Designing a nanobody against a DUF6382 domain-containing protein

The target is a DUF6382 domain-containing protein from Lachnospiraceae: MQIDYKRDLNHTYVILQEEKEPDTASYQIRMLLTNAIPGLLDCKIGKMDDKTLFYYEVTSKQSLQSVFEQRSIGAEALRKLFEQLLDLLEELGQYLLAPDGLVLQPELVFADANLENFSFCYLPGKQGHTGCFQKQIRELMEYLLPKLDHQEQDAVVLGYGLYREISAEIFSVEMIQALLYQTGKEKKETTEQEGKERPRACLKNI

The starting nanobody, numbered sequentially along its chain, is: DVQLQASGGGSVQAGGSLRLSCVASQNISRFRRVGWYRQVPGSQRERVALIWGDRTHYAGSVEGRFTISRDNAKNSIYLQMNNLKPEDSAVYYCRAKRALAYWGQGTQVTVSS

Here is the predicted structure of the unmutated complex.
């Protein structure tokens, strides 16, 4: 897969080209071009030298690779990223699109400047392969683990908890949702355990 | 646990308007995904309108006629429905989601021809 960027005065695009020429009459491409699918970047198709190019509008957004090159990720951003990714799985189901078409490489997942909204590329390809989605989400989490803000216990707890669930033999959306819900509830309460602590008492009594 | 209370339904003639409201028991500013769904008996619930972060999305059958909005200060989600048609008759449910989804109890909309 080839990745390029194009900028003009008012717009920035990421351009994706698959090694094999896609079927541009496919159901998946028609859905992408005729619908504004929540959570996905706006997509259009162009041709250059008889090659099909997928243009994704990324104006005013940065890739996760760019954002986290020089900074760490905290619990709130990590939670929002994974909540939005799971919400996107629900949306893909509404359009009968397989999750394996998602592109979860850090250089191709995009965020706004305040890390509130995350946007994803969908690239139709070969038929869905469950291992492809689970492998991609695991690799994304492996990219994020060394970027965790280790001064923030909630980020460490959430990050390693997500990695454990994503790496399980059987991927469970429900288990990930439960983890995201639990970590979102501590805002007002004293943090029970932390942390640095060591670990001993930090295991939740869930 | 978040409770949602939907209201504003009623009977109206075709071409008329209604405004649905949904009031949350807790601060809804945390919910970046809020929406309205509708259901007629014997059918699956269908999504009508959605706020996802700072963007809105509509079912094709209602685009241009319905407007979803939210007021975080009032913990409320709204659906303005204009130029109503008999096919818009249904029970309307609000939904708010963060990690988990929460549903309102529904409010009946009946549009007579």
């Amino acid at each position: 897969m080839q990745i390029d960027y194009k900028r003009d005065l008012n717009h920035t695009y990421v351009i994706l080209q698959e090694e094999k020429e896609p079927d541009t009459a496919s159901y998946q491409i028609r859905m992408l071009l005729t619908n504004a699918i929540p959570g996905l970047l706006d997509c259009k198709i162009g041709k250059m030298d008889d090659k099909t190019l997928f243009y994704y509008e990324v104006t005013s957004k940065q890739s996760l690779q760019s954002v986290f090159e020089q900074r760490s990720i905290g619990a709130e951003a990590l939670r929002k990223l994974f909540e939005q990714l799971l919400d996107l799985l629900e949306e893909l189901g509404q359009y009968l699109l397989a999750p394996d078409g998602l592109v979860l490489q850090p250089e191709l997942v995009f965020a706004d400047a305040n890390l509130e909204n995350f946007s994803f590329c969908y690239l139709p390809g070969k038929q869905g392969h469950t291992g492809c989605f689970q492998k991609q989400i695991r690799e994304l989490m492996e990219y994020l683990l060394p970027k965790l803000d280790h001064q923030e216990q909630d980020a460490v707890v959430l990050g390693y908890g997500l990695y454990r669930e994503i790496s399980a033999e059987i991927f469970s959306v429900e288990m990930i949702q439960a983890l995201l819900y639990q970590t979102g509830k501590e805002k007002k309460e004293t943090t029970e355990q932390e942390g640095k602590e060591r670990p001993r008492a930090c295991l939740k009594n869930i | 646990d978040v409770q949602l209370q939907a209201s504003g339904g009623g009977s109206v003639q075709a071409g008329g308007s209604l405004r649905l409201s949904c009031v949350a028991s807790q601060n809804i500013s945390r919910f970046r995904r809020v929406g309205w769904y509708r259901q007629v008996p014997g059918s699956q619930r269908e999504r009508v309108a959605l706020i996802w972060g700072d963007r809105t999305h509509y079912a094709g059958s209602v685009e241009g006629r319905f407007t979803i909005s939210r007021d975080n200060a009032k913990n409320s989600i709204y659906l303005q429905m204009n130029n109503l048609k008999p096919e818009d008759s249904a029970v309307y449910y609000c939904r708010a989601k963060r990690a988990l989804a929460y549903w309102g109890q529904g409010t009946q909309v009946t549009v007579s021809s």

Every structure and every effect on binding described here is computed rather than measured.

Does the nanobody bind the target better with R95L? Prediction: no, worse. Its R95, in CDR3, forms a salt bridge with the target's E90, whereas leucine finds no lasting contact. The binder shifts, and although its K97 picks up E90, its A99 leaves target L180. An uncharged side chain appears to suit this acidic spot poorly.

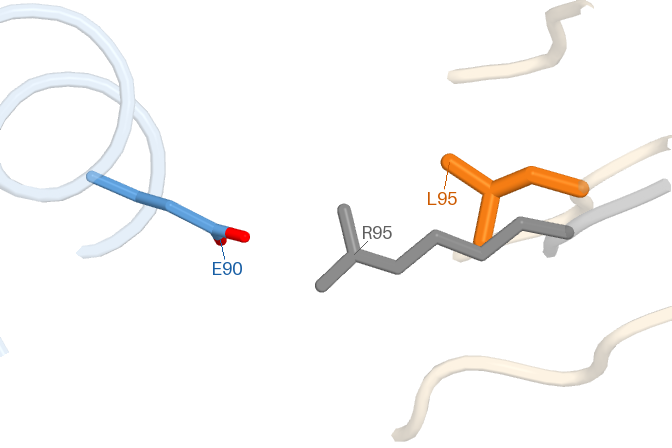
R95L beside target E90, with the old side chain in gray, the new one in orange and target residues in blue. These views use one predicted model apiece and draw its polar contacts as dashes; the description keeps to bonds found in a majority of the models.

Is R95H bad news for binding? Prediction: yes, binding weakens. Histidine also gives up the bridge to target E90, and the binder moves. Shorter than arginine and mostly neutral, it probably lacks the reach and charge needed here, so R95 stays.

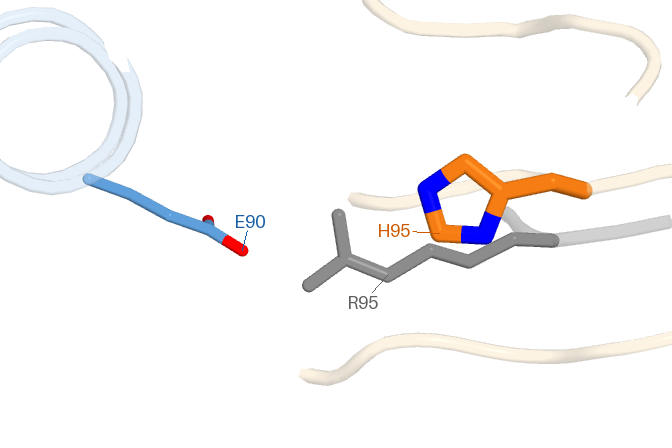
R95H beside target E90.

Does the R55N variant represent an improvement in binding? Prediction: yes, an improvement. In CDR2, R55 pairs with target D42, while asparagine has no stable partner. As the binder repositions, its R33 loses a salt bridge to target D87, and its W52 leaves target G39 and D87. These losses do not explain the gain, but the D42 bridge seems dispensable. R55N enters the working design.

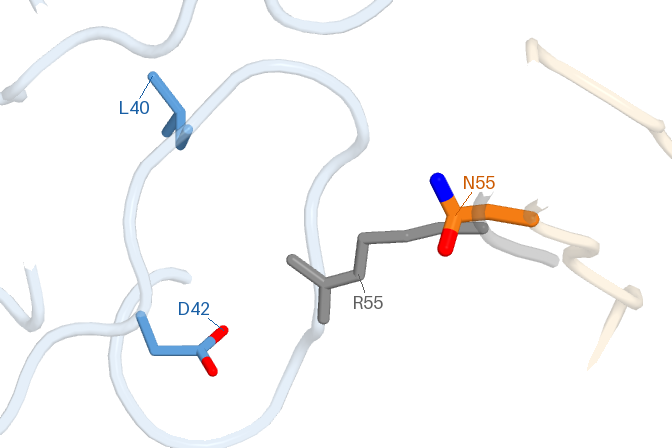
R55N near target L40 and D42.

Is R32K something I'd regret ordering? Prediction: probably, as binding gets worse. In CDR1, R32 lies against target Q84 and hydrogen bonds to N117. Lysine keeps only the hydrogen bond, and the shifted binder's R98 stops packing against target E83. Arginine's broad, flat tip may matter as well as its charge, and R32 is retained.

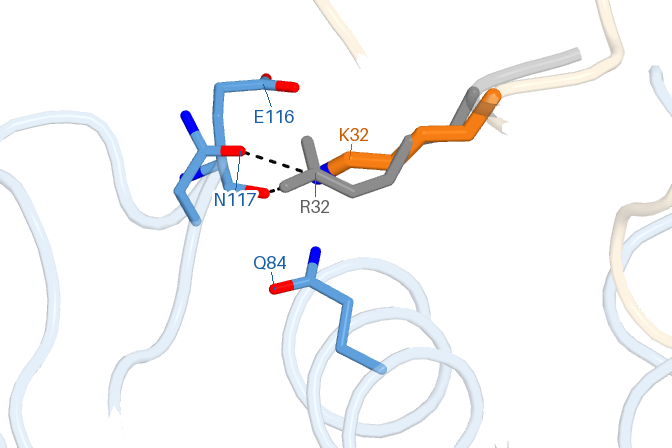
R32K with target Q84, E116 and N117.

Does the nanobody bind better with R30H+R98N? Prediction: no, far worse. In CDR1, R30 rests on target E189 and hydrogen bonds to T190. In CDR3, R98 forms salt bridges with target E76, E83 and E189, despite the like charge of target R79 nearby. Neither replacement holds a contact, and the pose changes. Removing positive charge beside so many glutamates is a plausible cause, though the blame cannot be divided. Both are discarded.

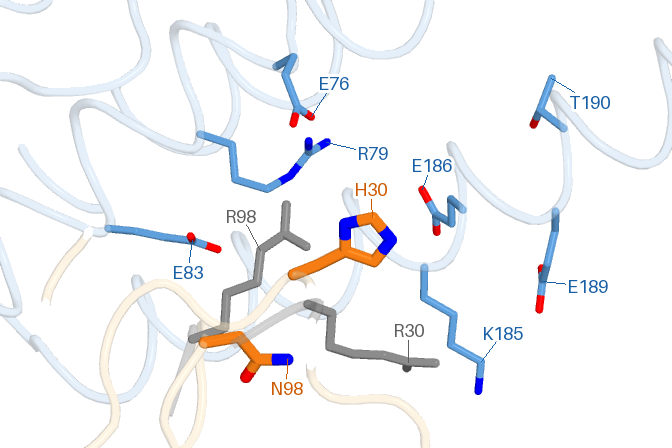
R30H+R98N with target E76, R79, E83, E186, E189 and T190.

Would R33T+A99L be bad news? Prediction: yes, very bad. In CDR1, R33 packs against target D87 and bridges to E90 and E91. In CDR3, A99 sits against target L180 and Y181, its backbone hydrogen bonding to E186. The variant cannot be placed reliably on the target, so its contacts are unknown. Lost charge, added bulk or both could be responsible, and the working design stands.

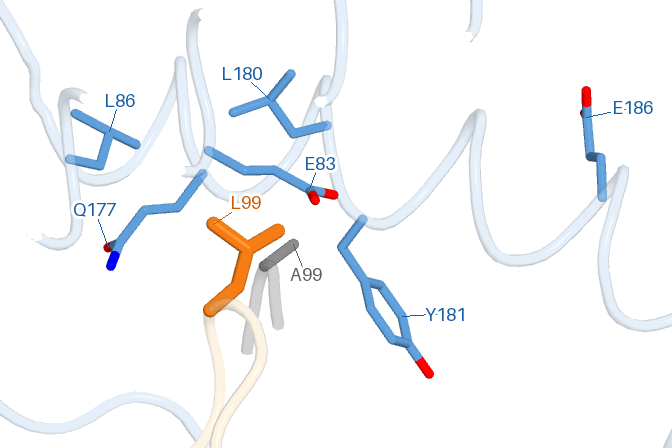
A99L with target E83, L180, Y181 and E186.

Is the G53F variant an improvement? Prediction: no, binding is about the same. G53, in CDR2, has no regular contact, while phenylalanine spreads over target Q84, E116 and N117. The binder adjusts: its R32 trades the hydrogen bond to target N117 for a salt bridge with E83, and its R98 stops packing on E83. Gains and losses may cancel, and G53F is not adopted in this round.

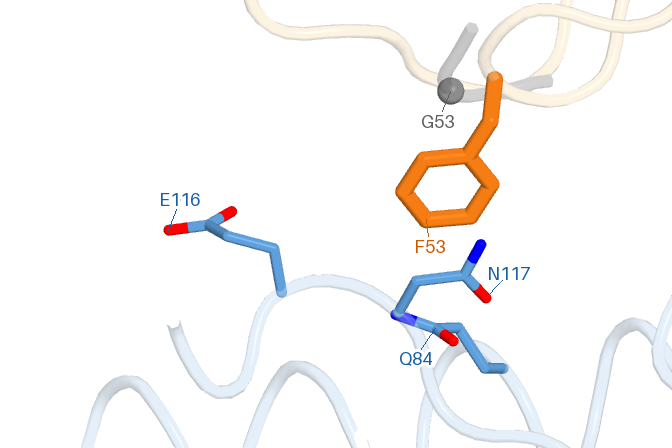
G53F with target Q84, E116 and N117.

Would I regret ordering A99H? Prediction: probably, since binding gets much worse. Histidine still touches target Y181 but loses L180 and the backbone hydrogen bond to E186. In the altered pose, binder R32 and W52 gain contacts, but its L100 leaves target Y181 and its R98 loses the bridge to E76. The ring may be too bulky for alanine's place, so it is rejected.

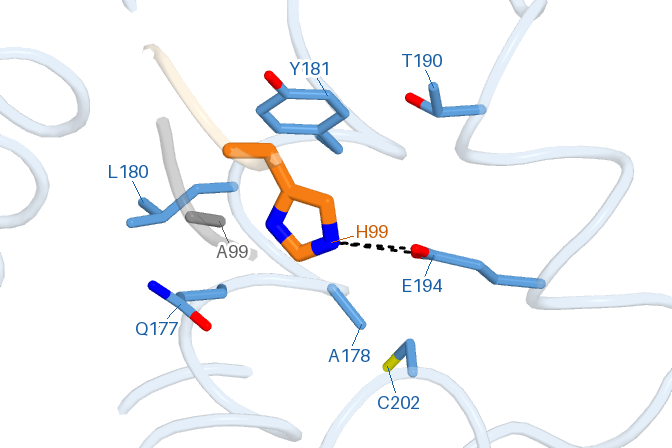
A99H near target Q177, L180 and Y181.

Does the nanobody bind better with A99S? Prediction: no, worse. Serine keeps target L180 and Y181, adds E83 and hydrogen bonds to the Y181 backbone, but the bond to E186 goes and the binder shifts. Even a small polar group may be costly against these largely hydrophobic side chains. With histidine, this suggests that position 99 prefers small and nonpolar, and alanine remains.

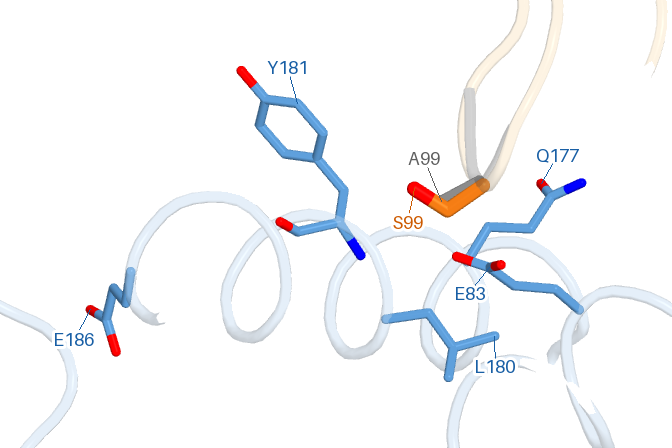
A99S with target E83, L180, Y181 and E186.

Is F31Y+L100P bad news for binding? Prediction: yes, binding falls sharply. Either ring at CDR1 position 31 only grazes target E186. Proline in CDR3 keeps leucine's contact with target Y181 and adds T191. The binder moves, its W52 reaching target G39 and its K97 reaching E90, while its R98 loses E76. Proline's rigid backbone could distort the loop, but F31Y may contribute too. Neither is kept.

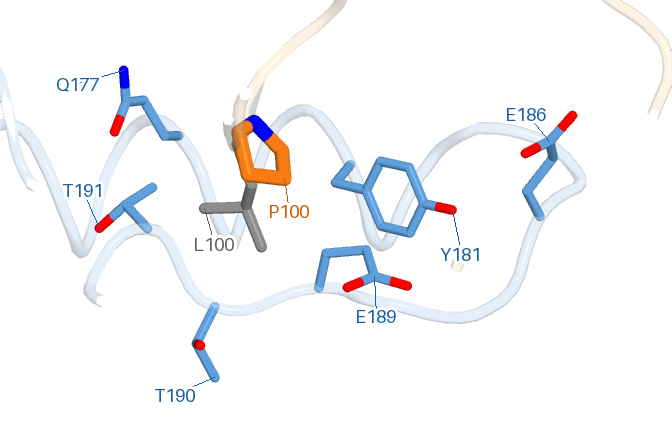
L100P with target Y181, E186 and T191.

Does Q26T+Y102R represent an improvement? Prediction: no, a regression. Q26 in CDR1 lies against target T190, and Y102 in CDR3 brushes target Y181 and E186. Both replacements lose touch, although the repositioned binder's A99 gains target E83. These peripheral residues may help seat the loops, and both stay as they were.

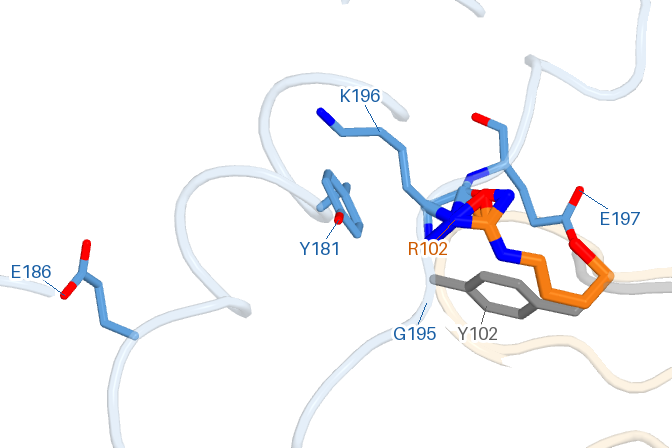
Y102R near target Y181, E186 and E197.

Is R33K+G53F an order I'd regret? Prediction: no, it improves binding. Lysine preserves arginine's packing on target D87 and its bridges to E90 and E91, while phenylalanine again covers Q84, E116 and N117. Binder R32 exchanges target N117 for bridges to E83 and D87, and binder R98 no longer sits close to the like-charged target R79. A hydrogen bond to target Y95 passes from binder H57 to R47. Since G53F alone made little difference, the gain seems to need lysine, by itself or together with the ring. Both join the working design.

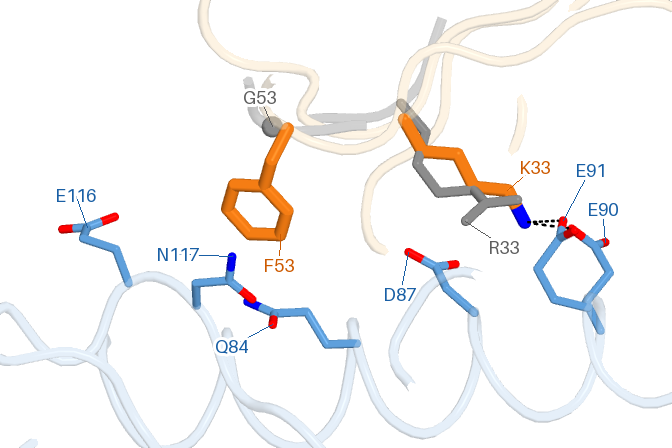
R33K+G53F with target Q84, D87, E90, E91, E116 and N117.

Does the nanobody bind better with R30L+W52Y? Prediction: yes, better. Leucine abandons R30's salt bridge to target E189 without finding another partner. In CDR2, tyrosine keeps tryptophan's packing against target P38 and D87 but releases G39 and E91, and binder R47 loses its bond to target Y95. The smaller ring might fit more comfortably, but the contacts do not account for the gain or show which substitution supplies it. Both are carried forward.

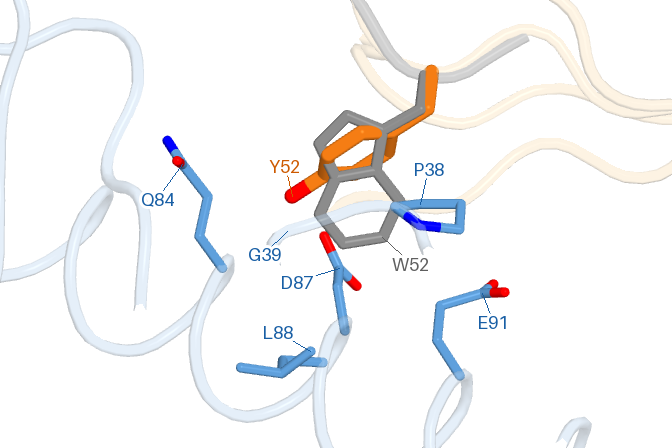
W52Y with target P38, G39, D87 and E91.

Would Y52R be bad news? Prediction: yes, binding is much weaker. Arginine still touches target P38 but loses D87 despite their opposite charges, and the binder shifts. Aromatic rings pack well against proline, and that flat shape probably matters more here than charge. Y52 stays.

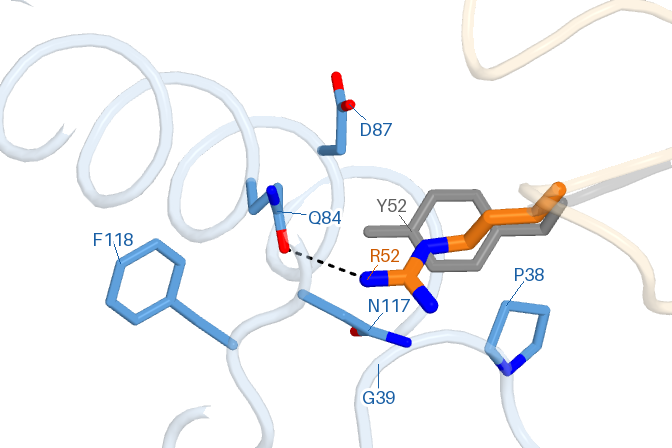
Y52R with target P38 and D87.

Is the R98L+L100D variant an improvement? Prediction: no, a large regression. By now binder R98 only skims target E83 and D87, as does leucine, and aspartate touches target Y181 just as L100 did. The contacts therefore say little. The pair does make CDR3 more negative against an acidic surface and puts a charge beside an aromatic ring, and either could hurt. It is set aside.

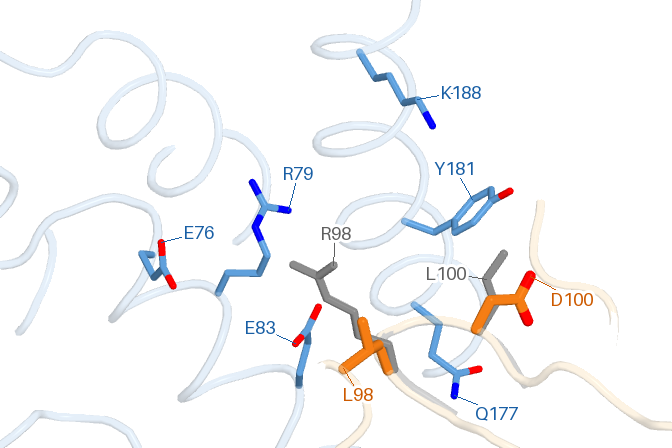
R98L+L100D with target E83 and Y181.

Would I regret ordering Y52W+F53I? Prediction: probably, because binding gets far worse. Tryptophan keeps target P38 and D87 and adds G39, L88 and E91, but isoleucine retains only N117, losing phenylalanine's contact with Q84 and E116. Binder R32 also loses its bridge to target D87, and binder L50 leaves P38. The two aromatics, Y52 and F53, may fit best together, though these effects cannot be separated. Both remain.

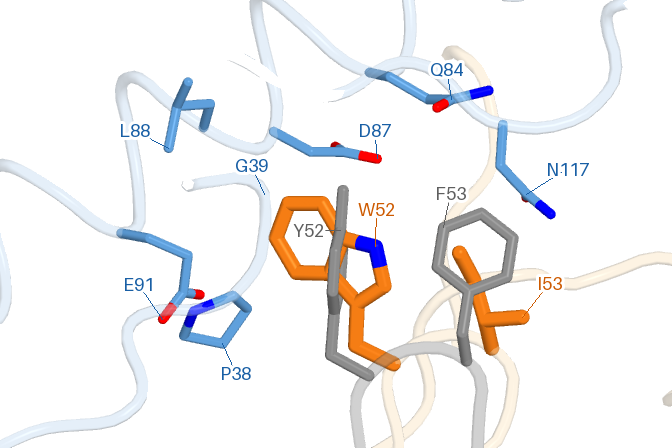
Y52W+F53I with target P38, Q84, D87, E91 and N117.

The best design overall carries R30L+R33K+W52Y+G53F+R55N. It is predicted to bind far better than the starting nanobody, with a confidently modelled interface: DVQLQASGGGSVQAGGSLRLSCVASQNISLFRKVGWYRQVPGSQRERVALIYFDNTHYAGSVEGRFTISRDNAKNSIYLQMNNLKPEDSAVYYCRAKRALAYWGQGTQVTVSS

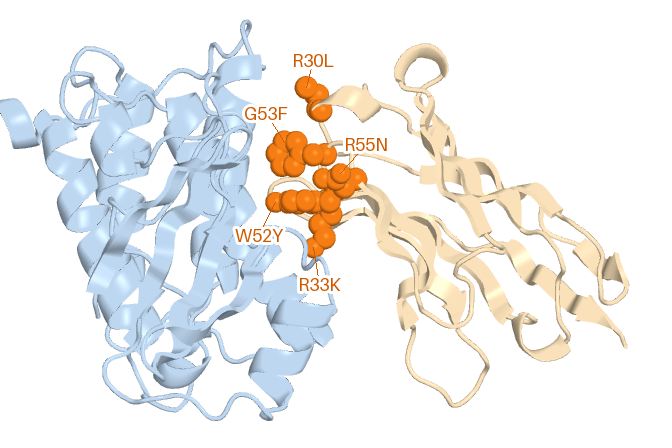
The final complex, with the target in pale blue, the binder in pale orange and side chains that differ from the start as orange spheres.

The predictions favor a binder that meets the target's acidic helical face with long, positive side chains. Binder R32 pairs with target E83 and D87, K33 with E90 and E91, and R95 with E90. Binder R47 and K97, never varied, bridge to target E91 and D87 respectively. Arginine is preferred at 32 and 95, while lysine serves well at 33 alongside F53.

Around those charges, the predictions favor well-fitted packing: binder Y52 on target P38, supported by the untested L50 and H57, and binder F53 across target Q84, E116 and N117. The target's L180 and Y181 suit a small, nonpolar A99, with binder L100 also resting on Y181.

The predictions argue against leucine or histidine at binder position 95, arginine at 52, and bulky or polar groups at 99. Replacing R98 or L100 looks risky, although each was changed only in pairs. Not every salt bridge needs saving, since predicted binding improves in rounds that give up those to target D42 and E189.